# A two-helix minibinder against a Nematocida SCF subunit

The starting design was a 71-residue minibinder, two helices joined by a loop, set against a subunit of the SCF E3 ubiquitin ligase complex from Nematocida.

Starting design: SKEKALKILEKSSKRFRRLLKKYFGEAIEEIEKKDGEDEEEKVEAIEAILEFMMEIAERQVKLFKKQLKKQ

Target: MDVVTKDGTKFHLAPELFRQSVFLRHLSEEASIPSEGVHLLVDSDVFRKILVFLENHSSDPEVSEDYDAFDVMLNDFDREFVEMDNVLLFRVTSAANYLHTPLLLEICCKVIADSLKEKTTDEIKKYLAIPNDIHPKEEETAIQKEYEWIS

Modelled complex:
Amino acid sequence: MDVVTKDGTKFHLAPELFRQSVFLRHLSEEASIPSEGVHLLVDSDVFRKILVFLENHSSDPEVSEDYDAFDVMLNDFDREFVEMDNVLLFRVTSAANYLHTPLLLEICCKVIADSLKEKTTDEIKKYLAIPNDIHPKEEETAIQKEYEWIS
Amino acid sequence: SKEKALKILEKSSKRFRRLLKKYFGEAIEEIEKKDGEDEEEKVEAIEAILEFMMEIAERQVKLFKKQLKKQ
């Protein structure tokens, strides 16, 4: 299955990778994939990070659409994977929600939430402060253009 | 295909909100229990958590919905 990120970077995903995304799995099963691939609302740097996670978990059992939250236990890879700055972690978390990758999403939420428990209220506000470059008006316009293929 | 993609994203958003309540709900409870911190500062921290939860849960779904309504 071929996908194209927001910046036009093309990726080819084997079934053991795209099946971990409920969003991509449904698209692969139901519709003809465009010849250029499925356009995703994800930056390529974030998507590459997600692919590293999906590759490590490619042998895991398939997660049901009815997957609900459970107490995840991070393996050694997962603990190293989440060692990133908070802005990148938040971007990965948002993309994992968009792609509906249940395990990655839960791990990210757990790590962020655990980090908050050890912080003062002032530190929490600083930790969660979203930089202006996450929400610029210019980025919204570019995203709108990338979505034209959906119609 | 538009309609199907939107339904998948909305289903994903509902699941994510339950997940956020599970993990961030515990953090909010711990903030409320903190001794020696100002109650207004606690409210601001909880508001920051809630704003973060909404932003993470809905940003790309909102933008996708806006695109569909325009065309």

Every structure and every effect on binding described here was computed, and none was measured.

Binder helix 1 laid F16, L19, Y23 and F24 along the target helix that carries L105, C109 and A113, with salt bridges at the edges. The binder loop met target K119 and T121. Helix 2 ran back, placing F52 against target F90, I112 and L128, and Q60 against target Y98.

Each step was compared with the template, the best design up to that point. Residues belong to the binder unless marked as the target's.

## Step 1: K2R, E26D, Q60M

As a result of K2R, E26D and Q60M, predicted affinity was lost. The shorter D26 gave up the salt bridge to target K117, and R2 only grazed target I150. M60 kept target Y98 and added target L41 and I143, but this wider packing did not rescue the combination. The template stayed.

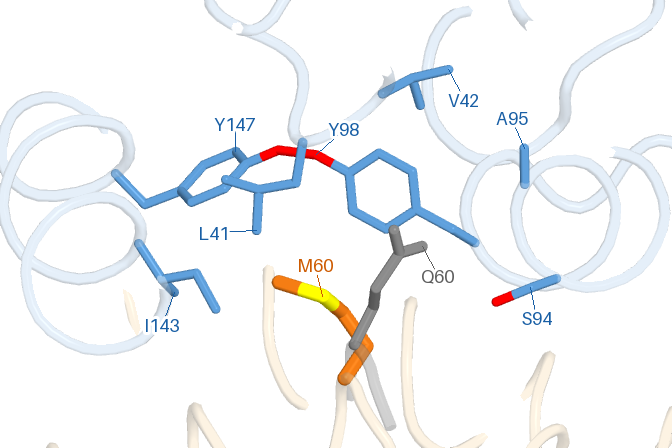
Q60M among target L41, Y98 and I143, with the old side chain gray, the new one orange and target residues blue. Each close-up shows one of several predicted models, with close polar atoms joined by dashes; the text counts only contacts that most of the models share.

## Step 2: K11R, F52L, L63M

K11R, F52L and L63M had little effect on predicted binding. R11 preserved the salt bridge to target E65. L52 held target F90 but lost I112 and L128, the latter now met by binder A48, while M63 moved from target I143 to Y98. The aromatic ring at 52 seemed dispensable in this setting. None of the swaps was kept.

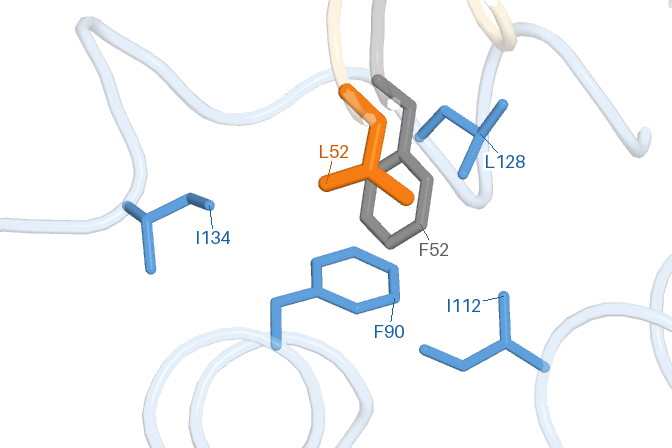
F52L beside target F90, I112 and L128.

## Step 3: L20Q

Introducing L20Q raised predicted binding greatly. L20 had only brushed target C109, and Q20 made no lasting target contact. The gains appeared on helix 2, where I56 packed against target N97 and Q60 hydrogen-bonded to its side chain and backbone. The swap may have changed how the helices settled, though its own contacts did not explain the gain. This design became the template.

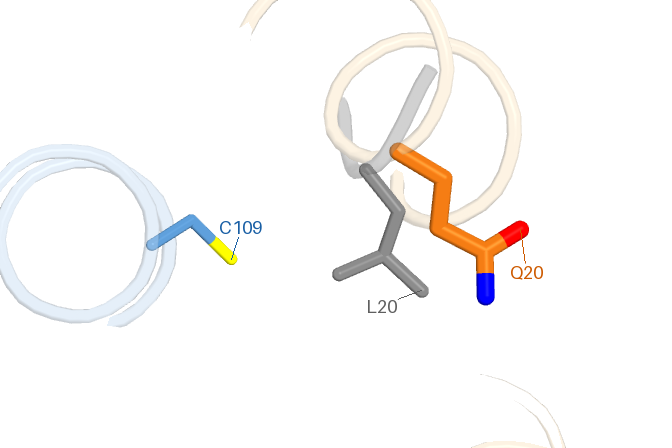
L20Q near target C109.

## Step 4: F16L, Q60L, L63M

With F16L, Q60L and L63M, much of the modelled affinity was lost. F16 had covered target N97, L105 and C109, whereas L16 scarcely reached N97. L60 still lay against target N97 but had no amide with which to bond to it, and M63 lost target L41. Weakening both the packing and the hydrogen bonds around that asparagine was a plausible cause. The swaps were dropped.

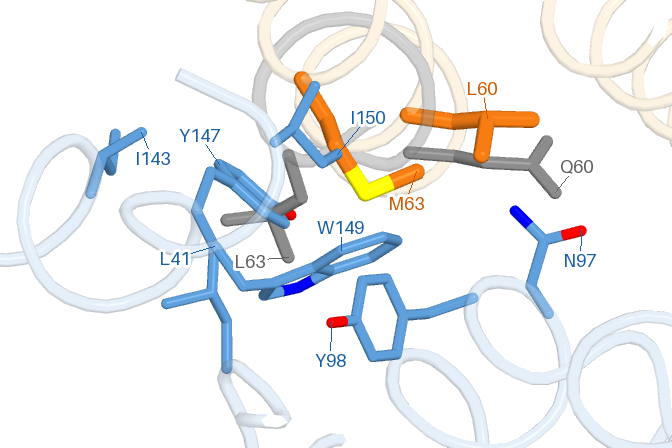
L63M and Q60L near target L41, N97 and Y98.

## Step 5: A45G

A45G made no clear difference to predicted binding. Removing the methyl group loosened contact with target T121 and I124, while the backbone of E41 gained a hydrogen bond to target T121. That small packing contact apparently mattered little, or was compensated. The template kept A45.

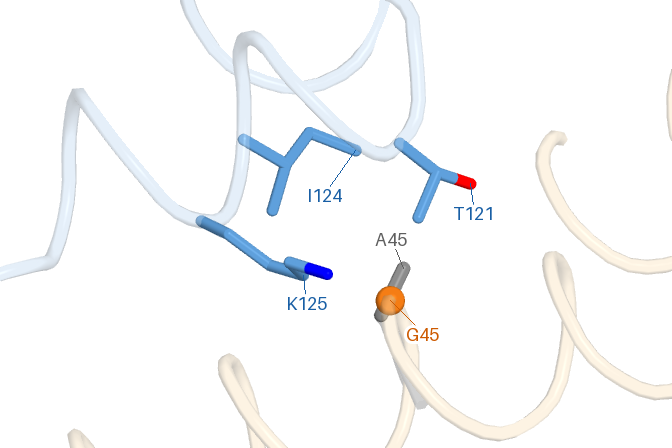
A45G beside target T121 and I124.

## Step 6: I8A, E26D, L63V

Introducing I8A, E26D and L63V lowered computed binding sharply. All three shortened a side chain. A8 left target H26, instead touching target V22 and making a backbone hydrogen bond to target H100. D26 again lacked the bridge to target K117, and V63 traded target Y98 for I143. Q60 also lost its bond to the side chain of target N97. No single swap could be blamed, and none was retained.

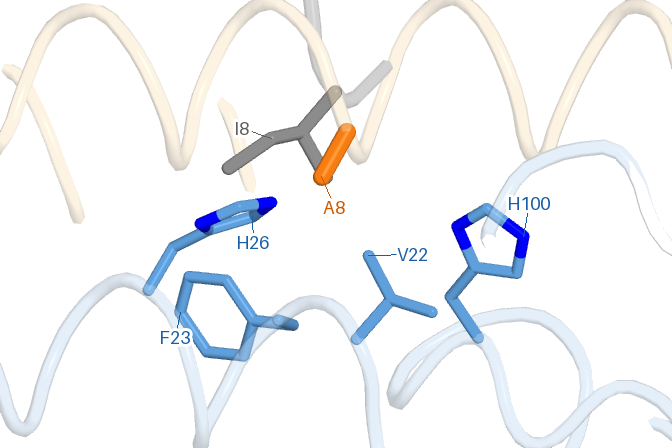
I8A among target V22, F23, H26 and H100.

## Step 7: R18H, I31R, A57N

As a result of R18H, I31R and A57N, predicted affinity fell. H18 reduced the salt bridge with target D68 to a hydrogen bond. R31 exchanged packing on target I124 for a bond to the backbone of target K117, and N57 bonded to target N97. The binder shifted, however, and S12 lost target N97 and H100. New hydrogen bonds did not seem to offset the disturbance, and the template stood.

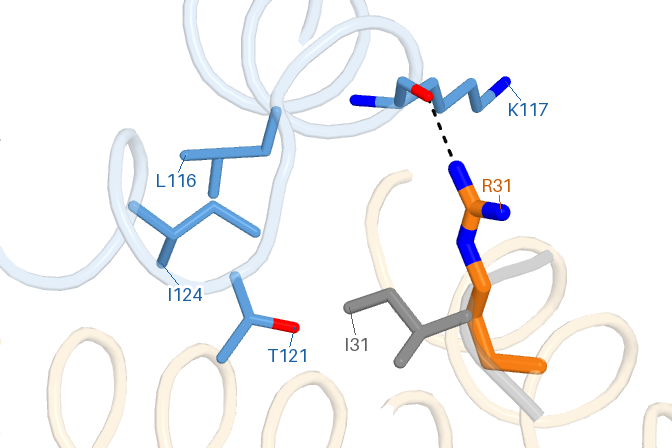
I31R near target L116, K117 and I124.

## Step 8: R15E

R15E left modelled binding about the same. R15 had bonded to the backbone of target Y67, packed on target P102 and paired with target E106. E15 surrendered these and put like charges together, while K11 gained packing on target H100. Tolerance of a charge reversal suggested that the arginine's contacts contributed little overall. The swap was not adopted.

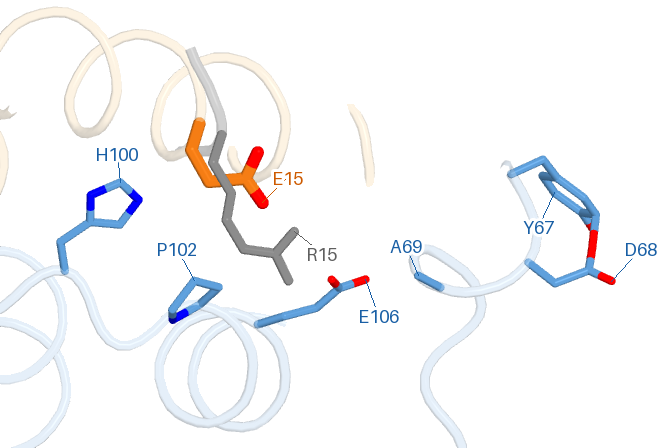
R15E near target Y67, P102 and E106.

## Step 9: L19I, F24Y, L63M

Introducing L19I, F24Y and L63M lowered predicted binding substantially. I19 kept the partners of L19, but Y24 lost target C109 and L116, and neighbouring F16 also left target C109. M63 held target L41 without Y98. The added hydroxyl at 24 may have fitted poorly on this nonpolar patch, although it was not tested alone. The template was unchanged.

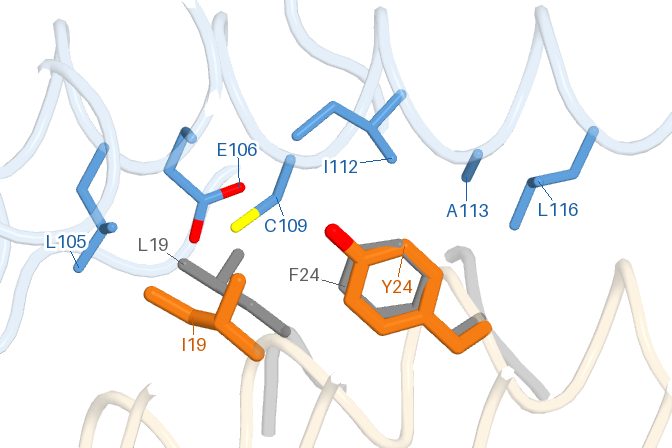
F24Y and L19I along target L105, C109, I112 and L116.

## Step 10: K4R, S12F, Y23R

After K4R, S12F and Y23R, computed affinity dropped steeply. R4 lost target H26. F12 held neither target N97 nor H100, perhaps because a ring was too large for the serine's place. R23 formed a salt bridge with target E106 but also brought its positive charge close to target K110, against which the neutral tyrosine had simply packed. All three were discarded.

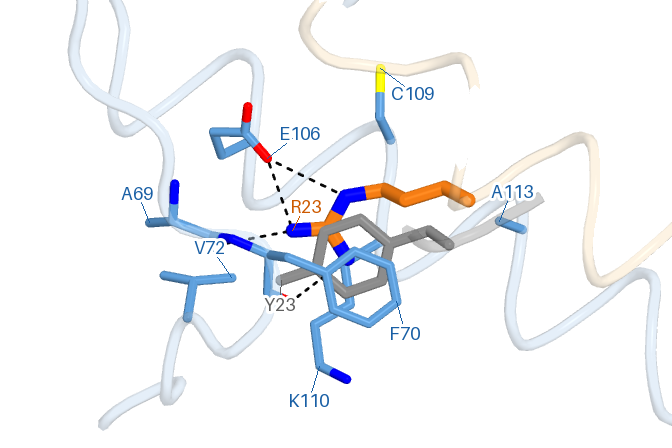
Y23R among target F70, E106, C109 and K110.

## Step 11: F24H, E26D, K66R

F24H, E26D and K66R weakened predicted binding. H24 bonded to the backbone of target C109 but lost target I112 and L116, consistent with that patch preferring a wholly nonpolar ring. D26 once more fell short of a bridge to target K117, and R66 left target L41. The template remained.

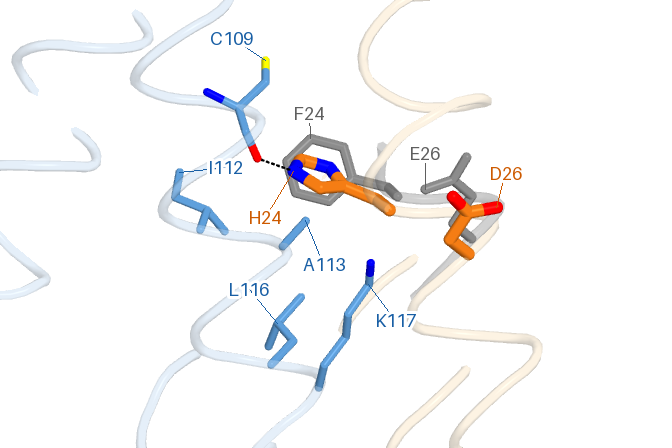
F24H and E26D near target C109, I112, L116 and K117.

## Step 12: I31K, E37K, R59M

Introducing I31K, E37K and R59M lowered modelled binding. K31 lost target I124, and K37 lost the hydrogen bonds that the glutamate had made to target T121. M59 escaped the like charge of target K6 and packed on target P136, E139, E140 and I143. The binder shifted, with E26 and K34 also losing their partners, so releasing the loop end may have outweighed the new packing. Nothing was carried forward.

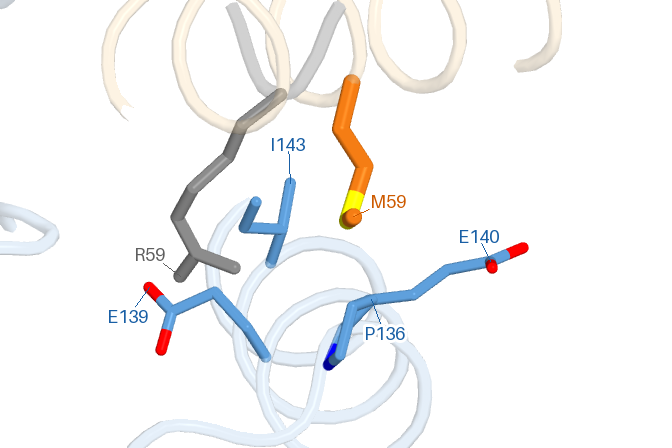
R59M near target P136, E139, E140 and I143, with the old binder laid onto the new pose.

## Step 13: S12D, L19F, Q71D

As a result of S12D, L19F and Q71D, a large share of predicted affinity was lost. D12 bonded to target H100 in place of the backbone of target N97. The bulkier F19 reached target Y67 and A69 but left C109, and R15 lost target Y67 and P102, possibly through crowding. D71 had no stable target partner. The swaps were set aside.

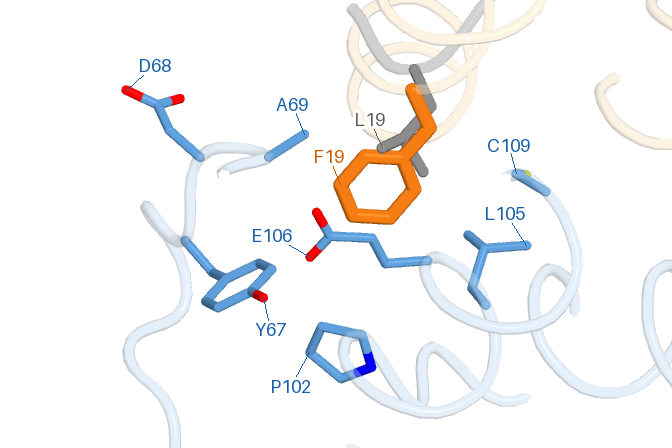
L19F among target Y67, A69, L105 and C109.

## Step 14: K11L, S12A, R15L

K11L, S12A and R15L improved predicted binding. L11 gave up the salt bridge to target E65, and A12 lost the bond to target N97 while still packing on target H100. L15 nestled against target Y67, H100 and P102. Nearby, L19 gained target A69 and Y23 bonded to the backbone of target F70. These rings appeared to suit nonpolar neighbours, though the credit belonged to the trio. All three entered the template.

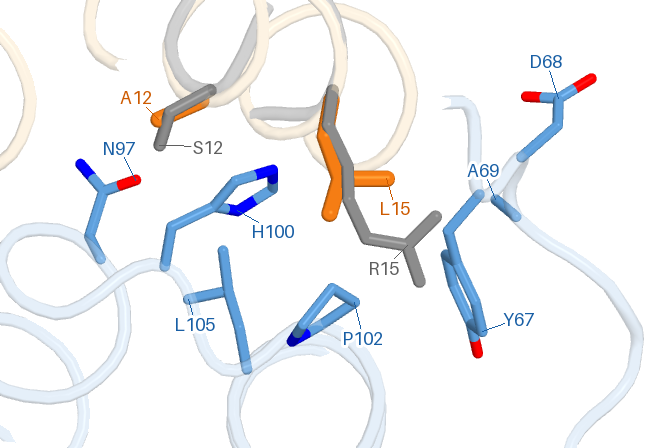
R15L and S12A beside target Y67, H100 and P102.

## Step 15: L50E

Introducing L50E left predicted binding essentially intact. Neither side chain made steady contact with the target, which probably explained why a new charge was tolerated. The template kept L50.

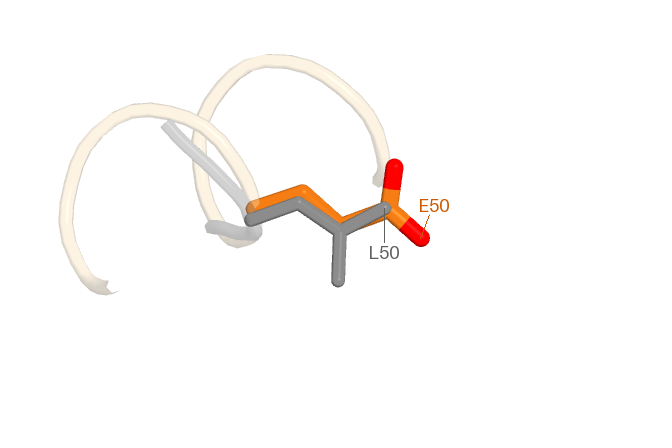
L50E, with no target residue close enough to be drawn.

## Step 16: R18K

With R18K, computed affinity was neither clearly gained nor lost. Lysine maintained the salt bridge to target D68, suggesting that either positive side chain could serve. R18 was retained.

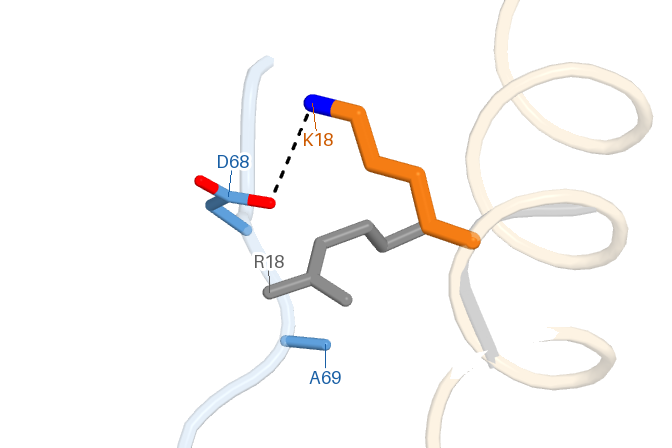
R18K beside target D68 and A69.

## Step 17: L19V, Y23R, Q67Y

L19V, Y23R and Q67Y greatly weakened predicted binding. V19 kept target C109 but lost A69, L105 and E106. R23 again paired with target E106, without the tyrosine's packing on it. Binder Y67 lost the glutamine's hydrogen bonds to target Y98 and the backbone of target H39, along with its packing on target F23. Both helices thus lost contacts, and the template stayed.

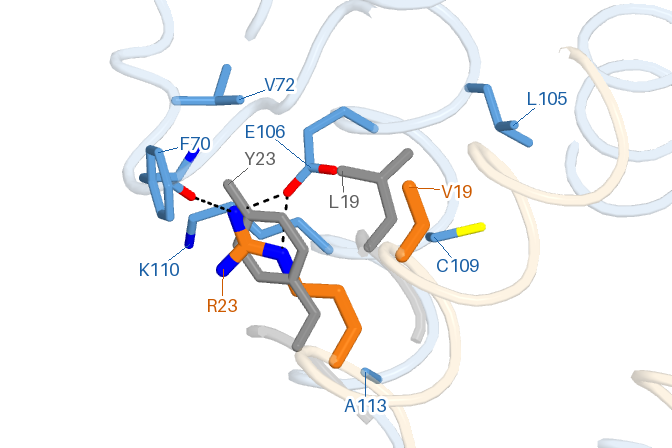
Y23R and L19V near target F70, L105, E106 and C109.

## Step 18: I8V, K34R, Q60T

Introducing I8V, K34R and Q60T raised modelled binding. V8 kept target F23 and H26 while releasing H100. R34 bonded to the backbone of target K117 as well as K119, and E30 gained a salt bridge to target K117. T60 bonded to the side chain of target N97, a polar contact unavailable to the methionine and leucine tried earlier. Their separate shares were unresolved, and all three were kept.

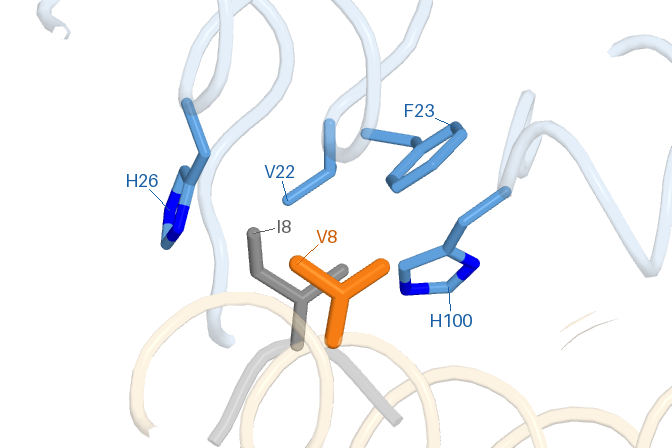
I8V near target F23, H26 and H100.

## What this target wants from a binder

The best design carried I8V, K11L, S12A, R15L, L20Q, K34R and Q60T, and was predicted to bind far better than the start, with a confidently modelled interface.

Final design: SKEKALKVLELASKLFRRLQKKYFGEAIEEIEKRDGEDEEEKVEAIEAILEFMMEIAERTVKLFKKQLKKQ

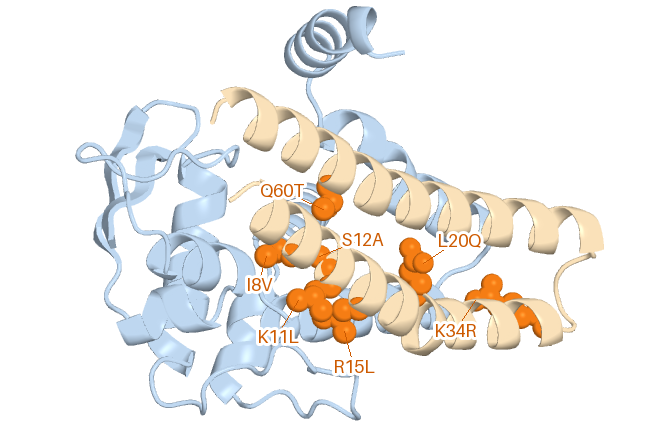
The final complex, with the target pale blue, the binder pale orange and side chains that differ from the start as orange spheres.

The predictions favored an interface built on F16, L19, Y23 and F24, packed along the target from L105 to L116. Every design altering one of them fared worse, though always with other swaps present. Near target Y67, H100 and P102, they favored a small residue at 12 with leucines at 11 and 15. Position 8 accommodated valine or isoleucine against target F23 and H26. Glutamine at 20 gave the one large gain traceable to a single swap, apparently indirectly.

Around this core, the favored designs had a hydrogen-bonding side chain at 60 for target N97, glutamine at 67 for target H39 and Y98, and arginine or lysine at 18 for target D68. They paired glutamate at 26 with target K117, and held the loop against target K119 and T121 through R34 and E37.

The predictions argued against combinations with bulk or charge at 12, arginine at 23, a more polar ring at 24, aspartate at 26 or a positive charge at 31. Glycine at 45 and glutamate at 50 were tolerated without predicted benefit.